The target is Ribonuclease BN from Metallosphaera tengchongensis.

Target sequence: MLNFDNMIWNKLVVYLDLRMKGKKVSFLNLGSSLGISDKSNKLNAIVFTISENENIDLNKVIEVLSFAKTMRIEALMAIVDKYGDITYYNLEEISLHK

Starting nanobody (VHH) binder, numbered sequentially along the chain: QVQLVESGGGLVRTGGSLRLSCAASGSINGILNVKWYRQAPGLQREWIATILNMGTTVYASSVEGRFTGSRENEETVYLYLNNLEPEDTAVYYCEVHLIGERPSYWGQGTQVTVSS

The two are predicted to dock like this:
């Protein structure tokens, strides 16, 4: 039984980090994701949060990328280690494009 | 040519419910995704929900838990508005992206008015 607690922890740790960096942050109901908005309250990024050694669920990543494409916003991944340190990556669409 | 029609708005008391619909017609291959927005007088248009191709709906925090999006079929989606409050009073719009990579389409909006 995973991981309701891990999702909440990952979201909270990343939420606090982004708020300390001066970002306007909201919770999104898409997996373990946060939204970043500009000063006009317009959503401009989605951040998918995951624990460092957690297996990545590709279906969740595809949903995050689909949402980002739909909203024309950036998609990021935040990896949280066991000490609460965070590394941010840009996500790229996982697709069969050539 | 494609036509997009929002409907289902109306006058409702606080605590009431409405079902908005967003229907596309014309020579279409179906709806890929839908974004719902609302705009109250004097305010900026607010994104409230996105219905993704795979069926998942993502909500703005202001409506999460009260509003539910669903796909009826390839041409129609719904937004269920529950536990309505006066602050939900606005014109509600859908923006539709159709299968086949056409530009998105907007309807004329449907008015929702919530009274005490």
């Amino acid at each position: 039984m995973l991981n309701f607690d891990n999702m909440i922890w990952n979201k909270l740790v990343v939420y606090l980090d982004l708020r300390m960096k001066g970002k306007k942050v909201s919770f999104l109901n898409l997996g373990s994701s946060l939204g970043i908005s500009d000063k006009s309250n317009k959503l401009n990024a989605i951040v998918f949060t995951i624990s460092e050694n957690e297996n990545i669920d590709l279906n969740k990543v595809i949903e995050v990328l689909s949402f980002a494409k739909t909203m024309r916003i950036e998609a990021l991944m935040a990896i949280v280690d066991k000490y609460g340190d965070i590394t941010y990556y840009n996500l790229e669409e996982i697709s069969l494009h050539k | 040519q494609v036509q997009l029609v929002e409907s289902g708005g109306g006058l409702v008391r606080t605590g009431g419910s409405l079902r908005l619909s967003c229907a596309a017609s014309g020579s279409i291959n179906g709806i890929l995704n839908v974004k719902w927005y609302r705009q109250a007088p004097g305010l900026q248009r607010e994104w409230i929900a996105t219905i993704l191709n795979m069926g998942t709906t993502v909500y703005a925090s202001s409506v999460e838990g009260r509003f539910t999006g669903s796909r009826e079929n390839e041409e129609t989606v719904y937004l269920y508005l529950n536990n309505l409050e006066p602050e939900d009073t606005a014109v509600y719009y859908c923006e539709v992206h159709l299968i086949g990579e056409r530009p998105s389409y907007w309807g004329q909006g449907t008015q929702v008015t919530v009274s005490s």

All structures and binding outcomes here are computed, not measured.

## Design 1: K35W/T57L

Binder Lys35, in CDR1, hydrogen-bonds to the backbone of target Thr70 and lies against Met71. Binder Thr57, in CDR2, makes a backbone hydrogen bond to target Asn29. Does K35W/T57L compromise recognition of the target?

Prediction: Yes, severely. No reliable binding pose emerges. A bulky indole may not fit where the slender lysine reaches the target backbone, although Leu57 could also contribute. The start remains the working design.

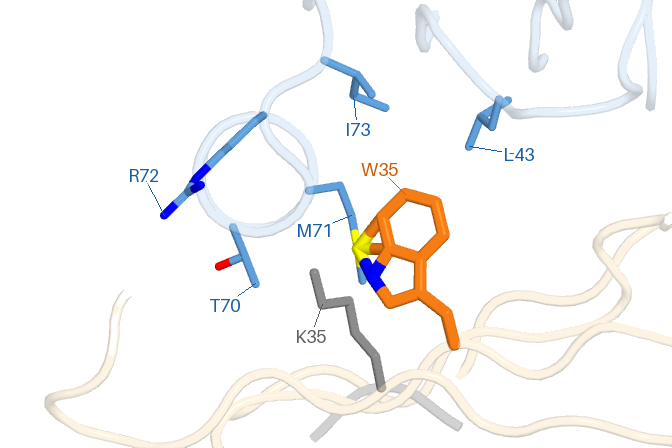
K35W near target Leu43, Thr70, Met71 and Arg72, with the old side chain gray, the new one orange and target residues blue. Only one of the repeated predictions is pictured each time, with dashes for its possible hydrogen bonds; the text follows the consensus of the predictions, so the two can differ.

## Design 2: N33G/Y59R

Binder Asn33 rests against target Thr70, while binder Tyr59 meets target Asn29 through packing and a backbone hydrogen bond. How should N33G/Y59R rank against the working design?

Prediction: About level, so it is not kept. Gly33 only grazes Thr70, and Arg59 retains just the backbone bond, which needs no particular side chain. Binder Trp47 and Glu64 lose contact with target Leu28 and Asn29, perhaps offset by binder Leu32 and His97 meeting target Lys69 and Thr70.

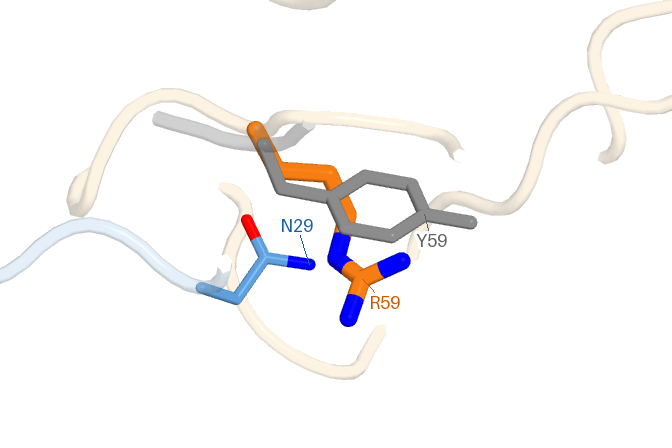
Y59R beside target Asn29.

## Design 3: N33Y/K35H

Binder Asn33 and Lys35 both engage target Thr70, and the lysine also touches Met71. Would you expect N33Y/K35H to destabilise the complex?

Prediction: Yes, it is likely much less stable. The binder cannot be placed with confidence. Histidine may be too short to replace the lysine's hydrogen bond, and tyrosine may crowd the same stretch of target helix.

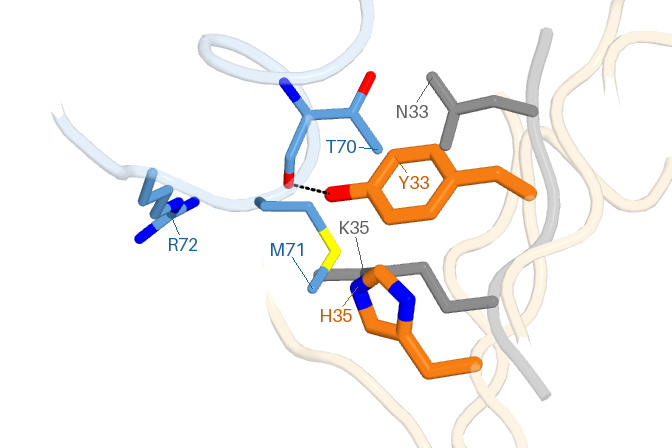
N33Y/K35H with target Thr70, Met71 and Arg72.

## Design 4: M54S/E95Y

Neither Met54 in the binder's CDR2 nor Glu95 in its CDR3 touches the target consistently. Which binds more strongly, M54S/E95Y or the working design?

Prediction: The variant appears stronger and becomes the working design. Ser54 hydrogen-bonds to target Glu63, while Tyr95 has no steady contact. Binder Asn33 gains a hydrogen bond to target Ser66, and binder Leu52 and Val58 reach target Glu63 and Leu28, though some packing is lost elsewhere. A small hydroxyl donor plausibly suits the Glu63 carboxylate, but the effects of the two changes cannot be separated.

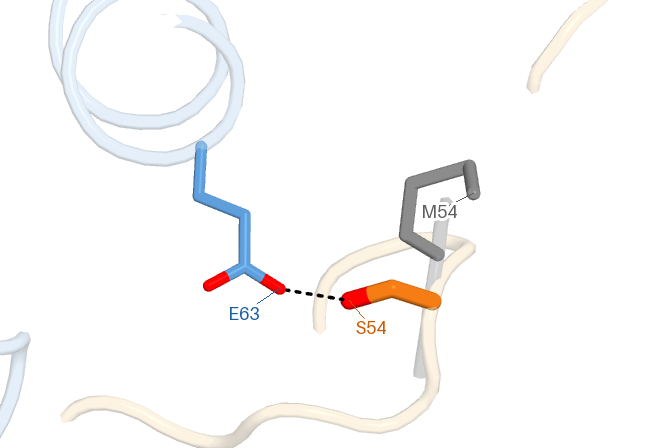
M54S beside target Glu63.

## Design 5: K35W/H97E

Binder Lys35 bonds to the backbone of target Thr70 and touches Thr70 and Met71. Binder His97, in CDR3, also leans on Thr70. How does K35W/H97E compare with the working design in affinity?

Prediction: It falls far short, with no dependable pose. Every replacement of Lys35 so far has fared badly, which casts suspicion on Trp35 and leaves the effect of Glu97 unknown.

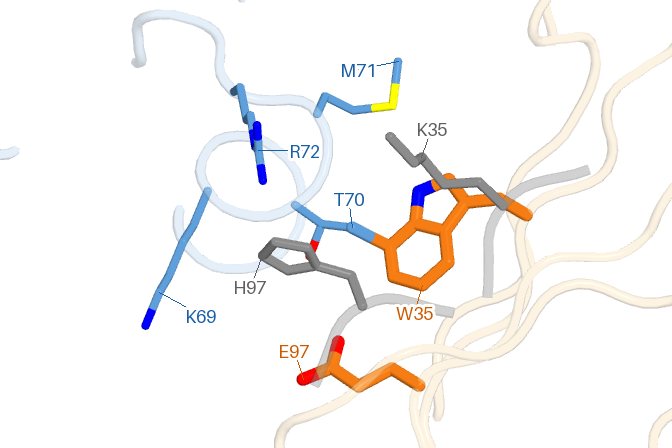
K35W/H97E with target Lys69, Thr70, Met71 and Arg72.

## Design 6: L52H/V58T

Binder Leu52 contacts target Glu63 and Phe67, and binder Val58 sits against target Leu28, Leu30 and Phe67. Does L52H/V58T compromise recognition?

Prediction: Yes, recognition suffers. The binder adopts a different pose, in which neither new residue holds a steady contact. More polar side chains probably make poorer partners for the hydrophobic patch around Phe67.

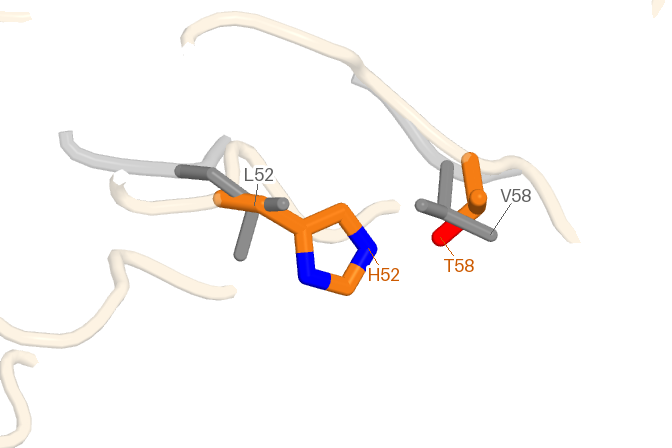
L52H/V58T, with the old binder laid onto the new pose and no target residue close enough to draw.

## Design 7: T57V/H97E

Binder Thr57 has a backbone hydrogen bond to target Asn29, and binder His97 rests on target Thr70. Where should T57V/H97E rank against the working design?

Prediction: Above it, and both changes carry forward. Val57 preserves the backbone bond, while Glu97 keeps the packing and adds a hydrogen bond to Thr70. Binder Thr56 gains packing against target Glu63, whereas binder Asn33 loses hydrogen bonds to target Ser66 and Thr70. A carboxylate is a good acceptor for a threonine hydroxyl, and valine favors extended backbones, so either change could help.

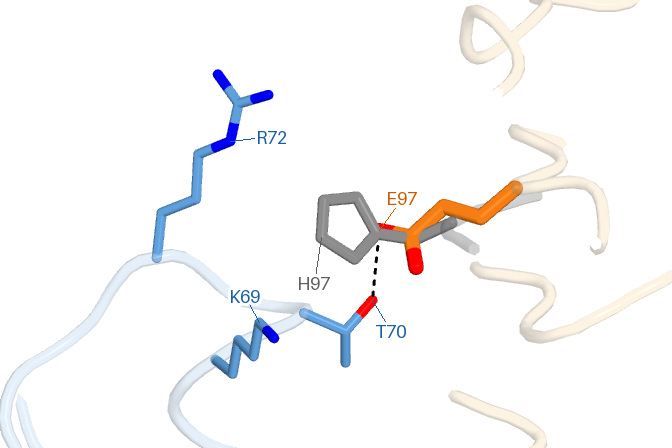
H97E with target Lys69, Thr70 and Arg72.

## Design 8: N53L/T56R

Binder Asn53 has no lasting target contact, while binder Thr56 touches and hydrogen-bonds to target Glu63. Would you expect N53L/T56R to destabilise the complex?

Prediction: Yes, probably by a large margin. Arg56 forms a salt bridge with Glu63 and reaches target Leu30, Leu53 stays out of steady contact, and binder Lys35 loses its packing against target Thr70. These contacts do not explain so large a drop. Accommodating arginine may be costly, or Leu53 may disturb the loop.

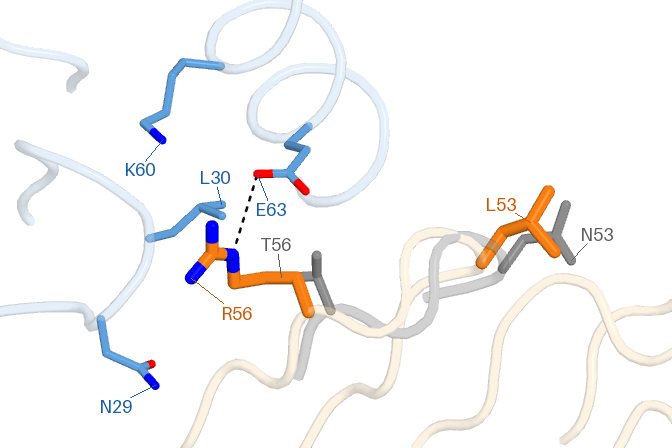
N53L/T56R with target Asn29, Leu30, Lys60 and Glu63.

## Design 9: L52N/V58M

Binder Leu52 and Val58 both press against target Phe67, with Val58 also touching target Leu30. Which binds more strongly, L52N/V58M or the working design?

Prediction: The working design appears stronger. The variant takes another pose, where Asn52 merely brushes target Thr87 and Tyr89, and Met58 brushes target Lys98. As in design 6, replacing this aliphatic pair moves the binder, suggesting that their fit around Phe67 helps position it.

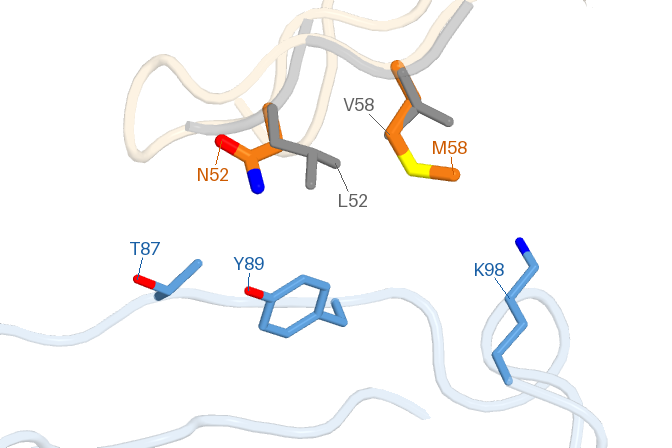
L52N/V58M near target Thr87, Tyr89 and Lys98, with the old binder laid onto the new pose.

## Design 10: T50Q/Y95I

Binder Thr50 lies against target Phe67, while binder Tyr95 only skims target Arg72. How does the affinity of T50Q/Y95I compare with that of the working design?

Prediction: It falls far below, and no convincing pose is found. The longer, polar glutamine may not fit beside Phe67, though removing the ring at binder position 95 could matter too.

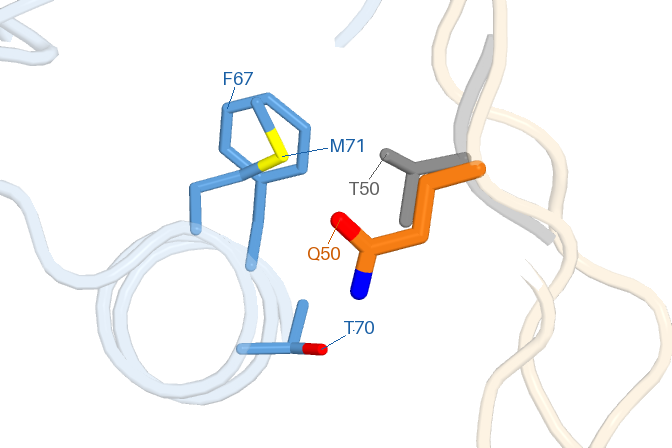
T50Q laid onto the earlier pose, with target Phe67, Thr70 and Met71.

## Design 11: T56S/V57T

Binder Thr56 touches and hydrogen-bonds to target Glu63, and binder Val57 has a backbone bond to target Asn29. Does T56S/V57T compromise recognition?

Prediction: No, recognition is essentially unaffected, and the working design stays. Both hydrogen bonds survive, and packing against Glu63 passes from binder position 56 to Ser54. A small hydroxyl side chain seems sufficient at 56, while the backbone bond at 57 forms with either threonine or valine.

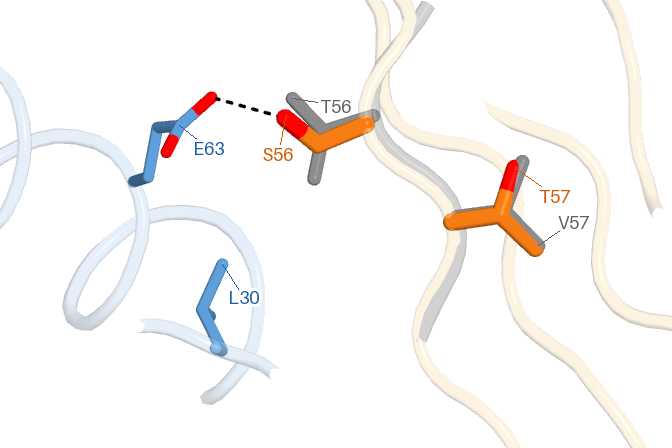
T56S/V57T with target Leu30 and Glu63.

## Design 12: S54N/T56H

Binder Ser54 and Thr56 each hydrogen-bond to target Glu63. Would you expect S54N/T56H to destabilise the complex?

Prediction: Yes, it is likely greatly destabilised. The binder's placement becomes uncertain. Asparagine and histidine can both donate hydrogen bonds, but their larger side chains may not match the close spacing of two hydroxyls around one carboxylate.

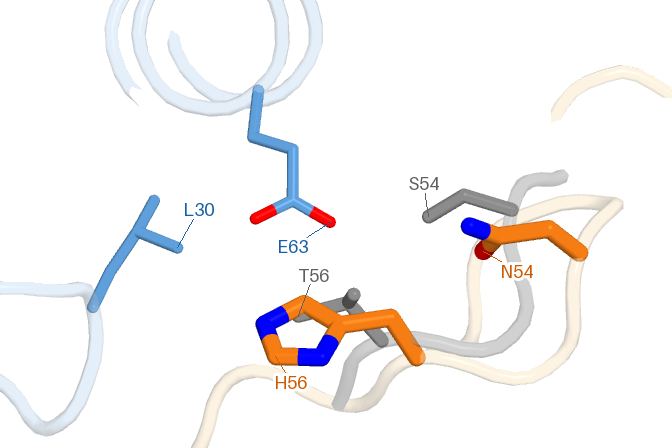
S54N/T56H laid onto the earlier pose, with target Leu30 and Glu63.

## Design 13: T56R/E97K

Binder Thr56 and Glu97 touch and hydrogen-bond to target Glu63 and Thr70, respectively. Which binds more strongly, T56R/E97K or the working design?

Prediction: The working design, by a wide margin. The variant has no trustworthy pose. Arg56 again accompanies a large loss, while Lys97 removes an acceptor and may be repelled by target Lys69 and Arg72. Either could be responsible.

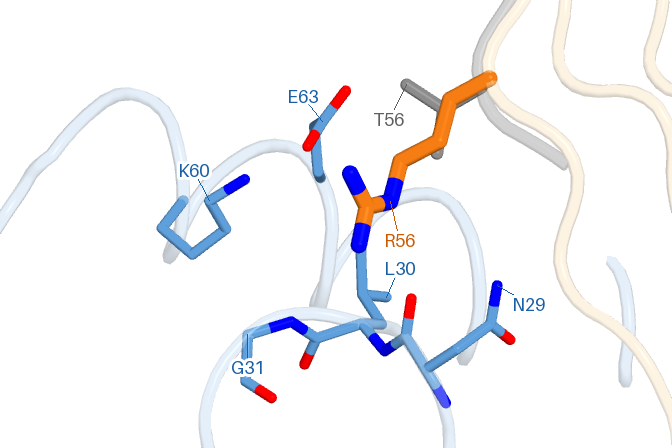
T56R laid onto the earlier pose, near target Asn29, Leu30, Lys60 and Glu63.

## Design 14: T50W/V58I

Binder Thr50 and Val58 share target Phe67, and Val58 also meets target Leu30. How does T50W/V58I compare with the working design in affinity?

Prediction: It is much weaker, with no well-defined pose. Isoleucine adds just one carbon, whereas tryptophan brings a double ring. Overfilling the space beside Phe67 is a plausible cause, even though the added bulk is hydrophobic.

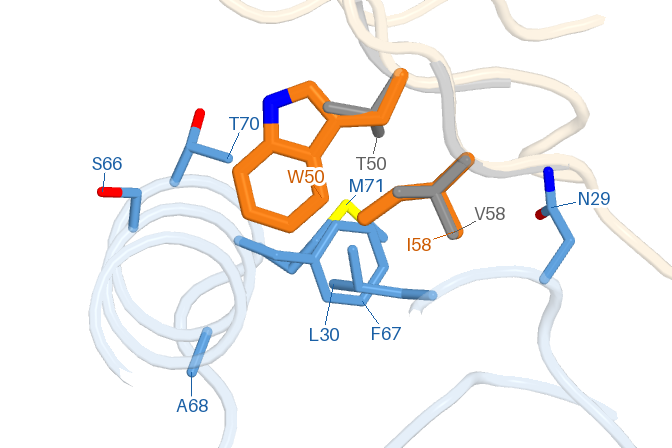
T50W/V58I laid onto the earlier pose, near target Leu30, Phe67, Thr70 and Met71.

## Design 15: T56N/V58N

Binder Thr56 bonds to target Glu63, and binder Val58 nestles against target Leu30 and Phe67. Does T56N/V58N compromise recognition?

Prediction: Yes, badly. No binding mode is modelled with confidence. Asn58 would bring an amide to a nonpolar patch with little to replace its bonds to water, and Asn56 may meet Glu63 less well than a hydroxyl does.

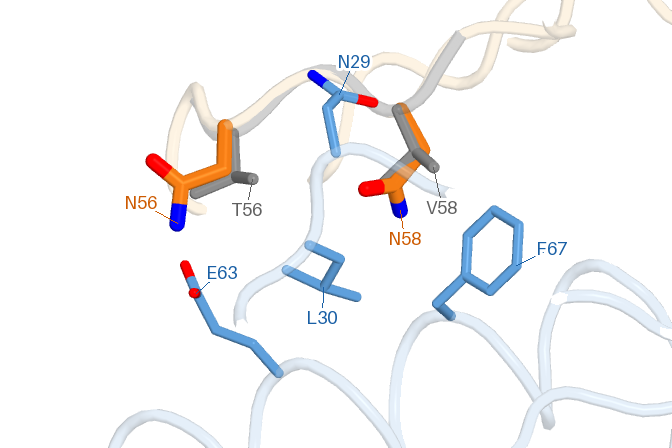
T56N/V58N laid onto the earlier pose, with target Asn29, Leu30, Glu63 and Phe67.

## Design 16: K35Y/V57N

Binder Lys35 touches target Thr70 and Met71 and bonds to the Thr70 backbone. Binder Val57 makes its backbone bond to target Asn29. How should K35Y/V57N rank against the working design?

Prediction: Far below it, without a reliable pose. Like tryptophan and histidine, tyrosine probably cannot mimic lysine's flexible reach and terminal amine. Asn57 could in principle keep a backbone bond, but its effect is not isolated.

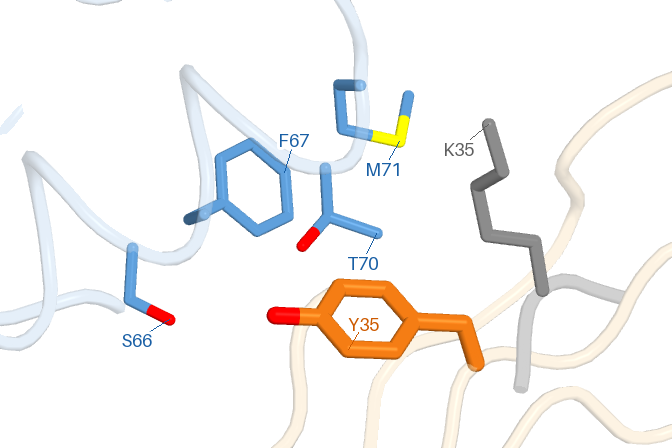
K35Y with target Ser66, Phe67, Thr70 and Met71.

## Design 17: L32K/V34A

Binder Leu32 and Val34, both in CDR1, make no consistent contact with the target. Would you expect L32K/V34A to destabilise the complex?

Prediction: No, the complex is likely stabilised, and this becomes the working design. Neither new residue engages the target steadily, and binder Lys35 loses its packing against target Thr70, so the contacts do not explain the gain. An indirect effect on loop shape is possible.

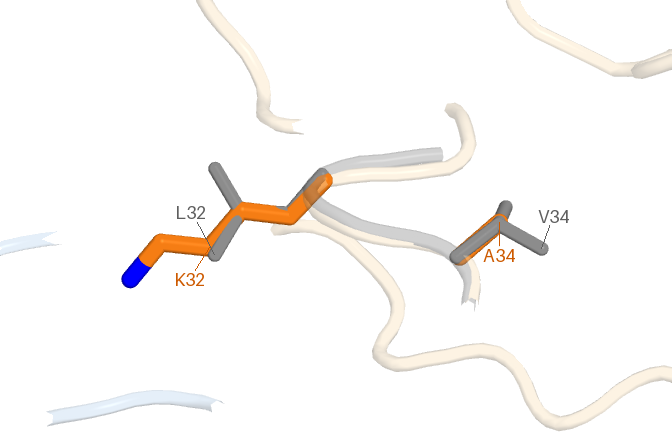
L32K/V34A, with no target residue close enough to draw.

## Design 18: V58Y/E97L

Binder Val58 contacts target Leu30 and Phe67, and binder Glu97 hydrogen-bonds to target Thr70. Which binds more strongly, V58Y/E97L or the working design?

Prediction: The working design appears far stronger. The variant cannot be positioned reliably. Tyrosine may be too large for the valine's site, and a leucine side chain cannot make the glutamate's hydrogen bond.

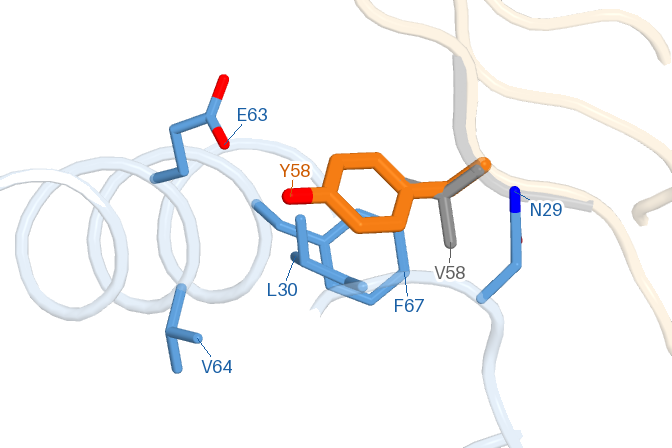
V58Y laid onto the earlier pose, near target Asn29, Leu30, Glu63 and Phe67.

## What this target wants

The best overall is design 17, which carries L32K/V34A/M54S/T57V/E95Y/H97E. It is predicted to bind far better than the start, with a confidently modelled interface.

Its sequence: QVQLVESGGGLVRTGGSLRLSCAASGSINGIKNAKWYRQAPGLQREWIATILNSGTVVYASSVEGRFTGSRENEETVYLYLNNLEPEDTAVYYCYVELIGERPSYWGQGTQVTVSS

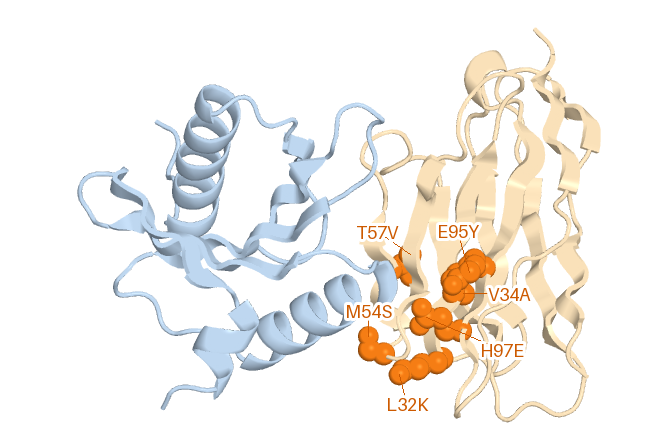
The whole final complex, with the target pale blue, the binder pale orange and side chains that differ from the start as orange spheres.

The predictions favor a close fit around target Phe67, supplied by binder Trp47, Thr50, Leu52 and Val58, with Trp47 extending to target Met71 and Val58 to target Leu30. This suggests keeping position 50 small and positions 52 and 58 aliphatic, with little added bulk at 58.

Around this core, they favor well-placed polar groups. Small hydroxyl side chains at binder positions 54 and 56 pair with target Glu63. Binder Lys35 reaches the backbone of target Thr70, which also hydrogen-bonds to binder Glu97 and touches binder Asn33. Binder positions 57 and 59 hold target Asn29 through backbone bonds and appear more tolerant of side-chain changes.

Because changes come in pairs, these preferences remain inferences. The predictions argue against rings at binder position 35, larger residues at 50 or 56, polar residues at 52 or 58, and lysine or leucine at 97. They favor preserving the compact fit over adding bulk, even when that bulk brings a salt bridge.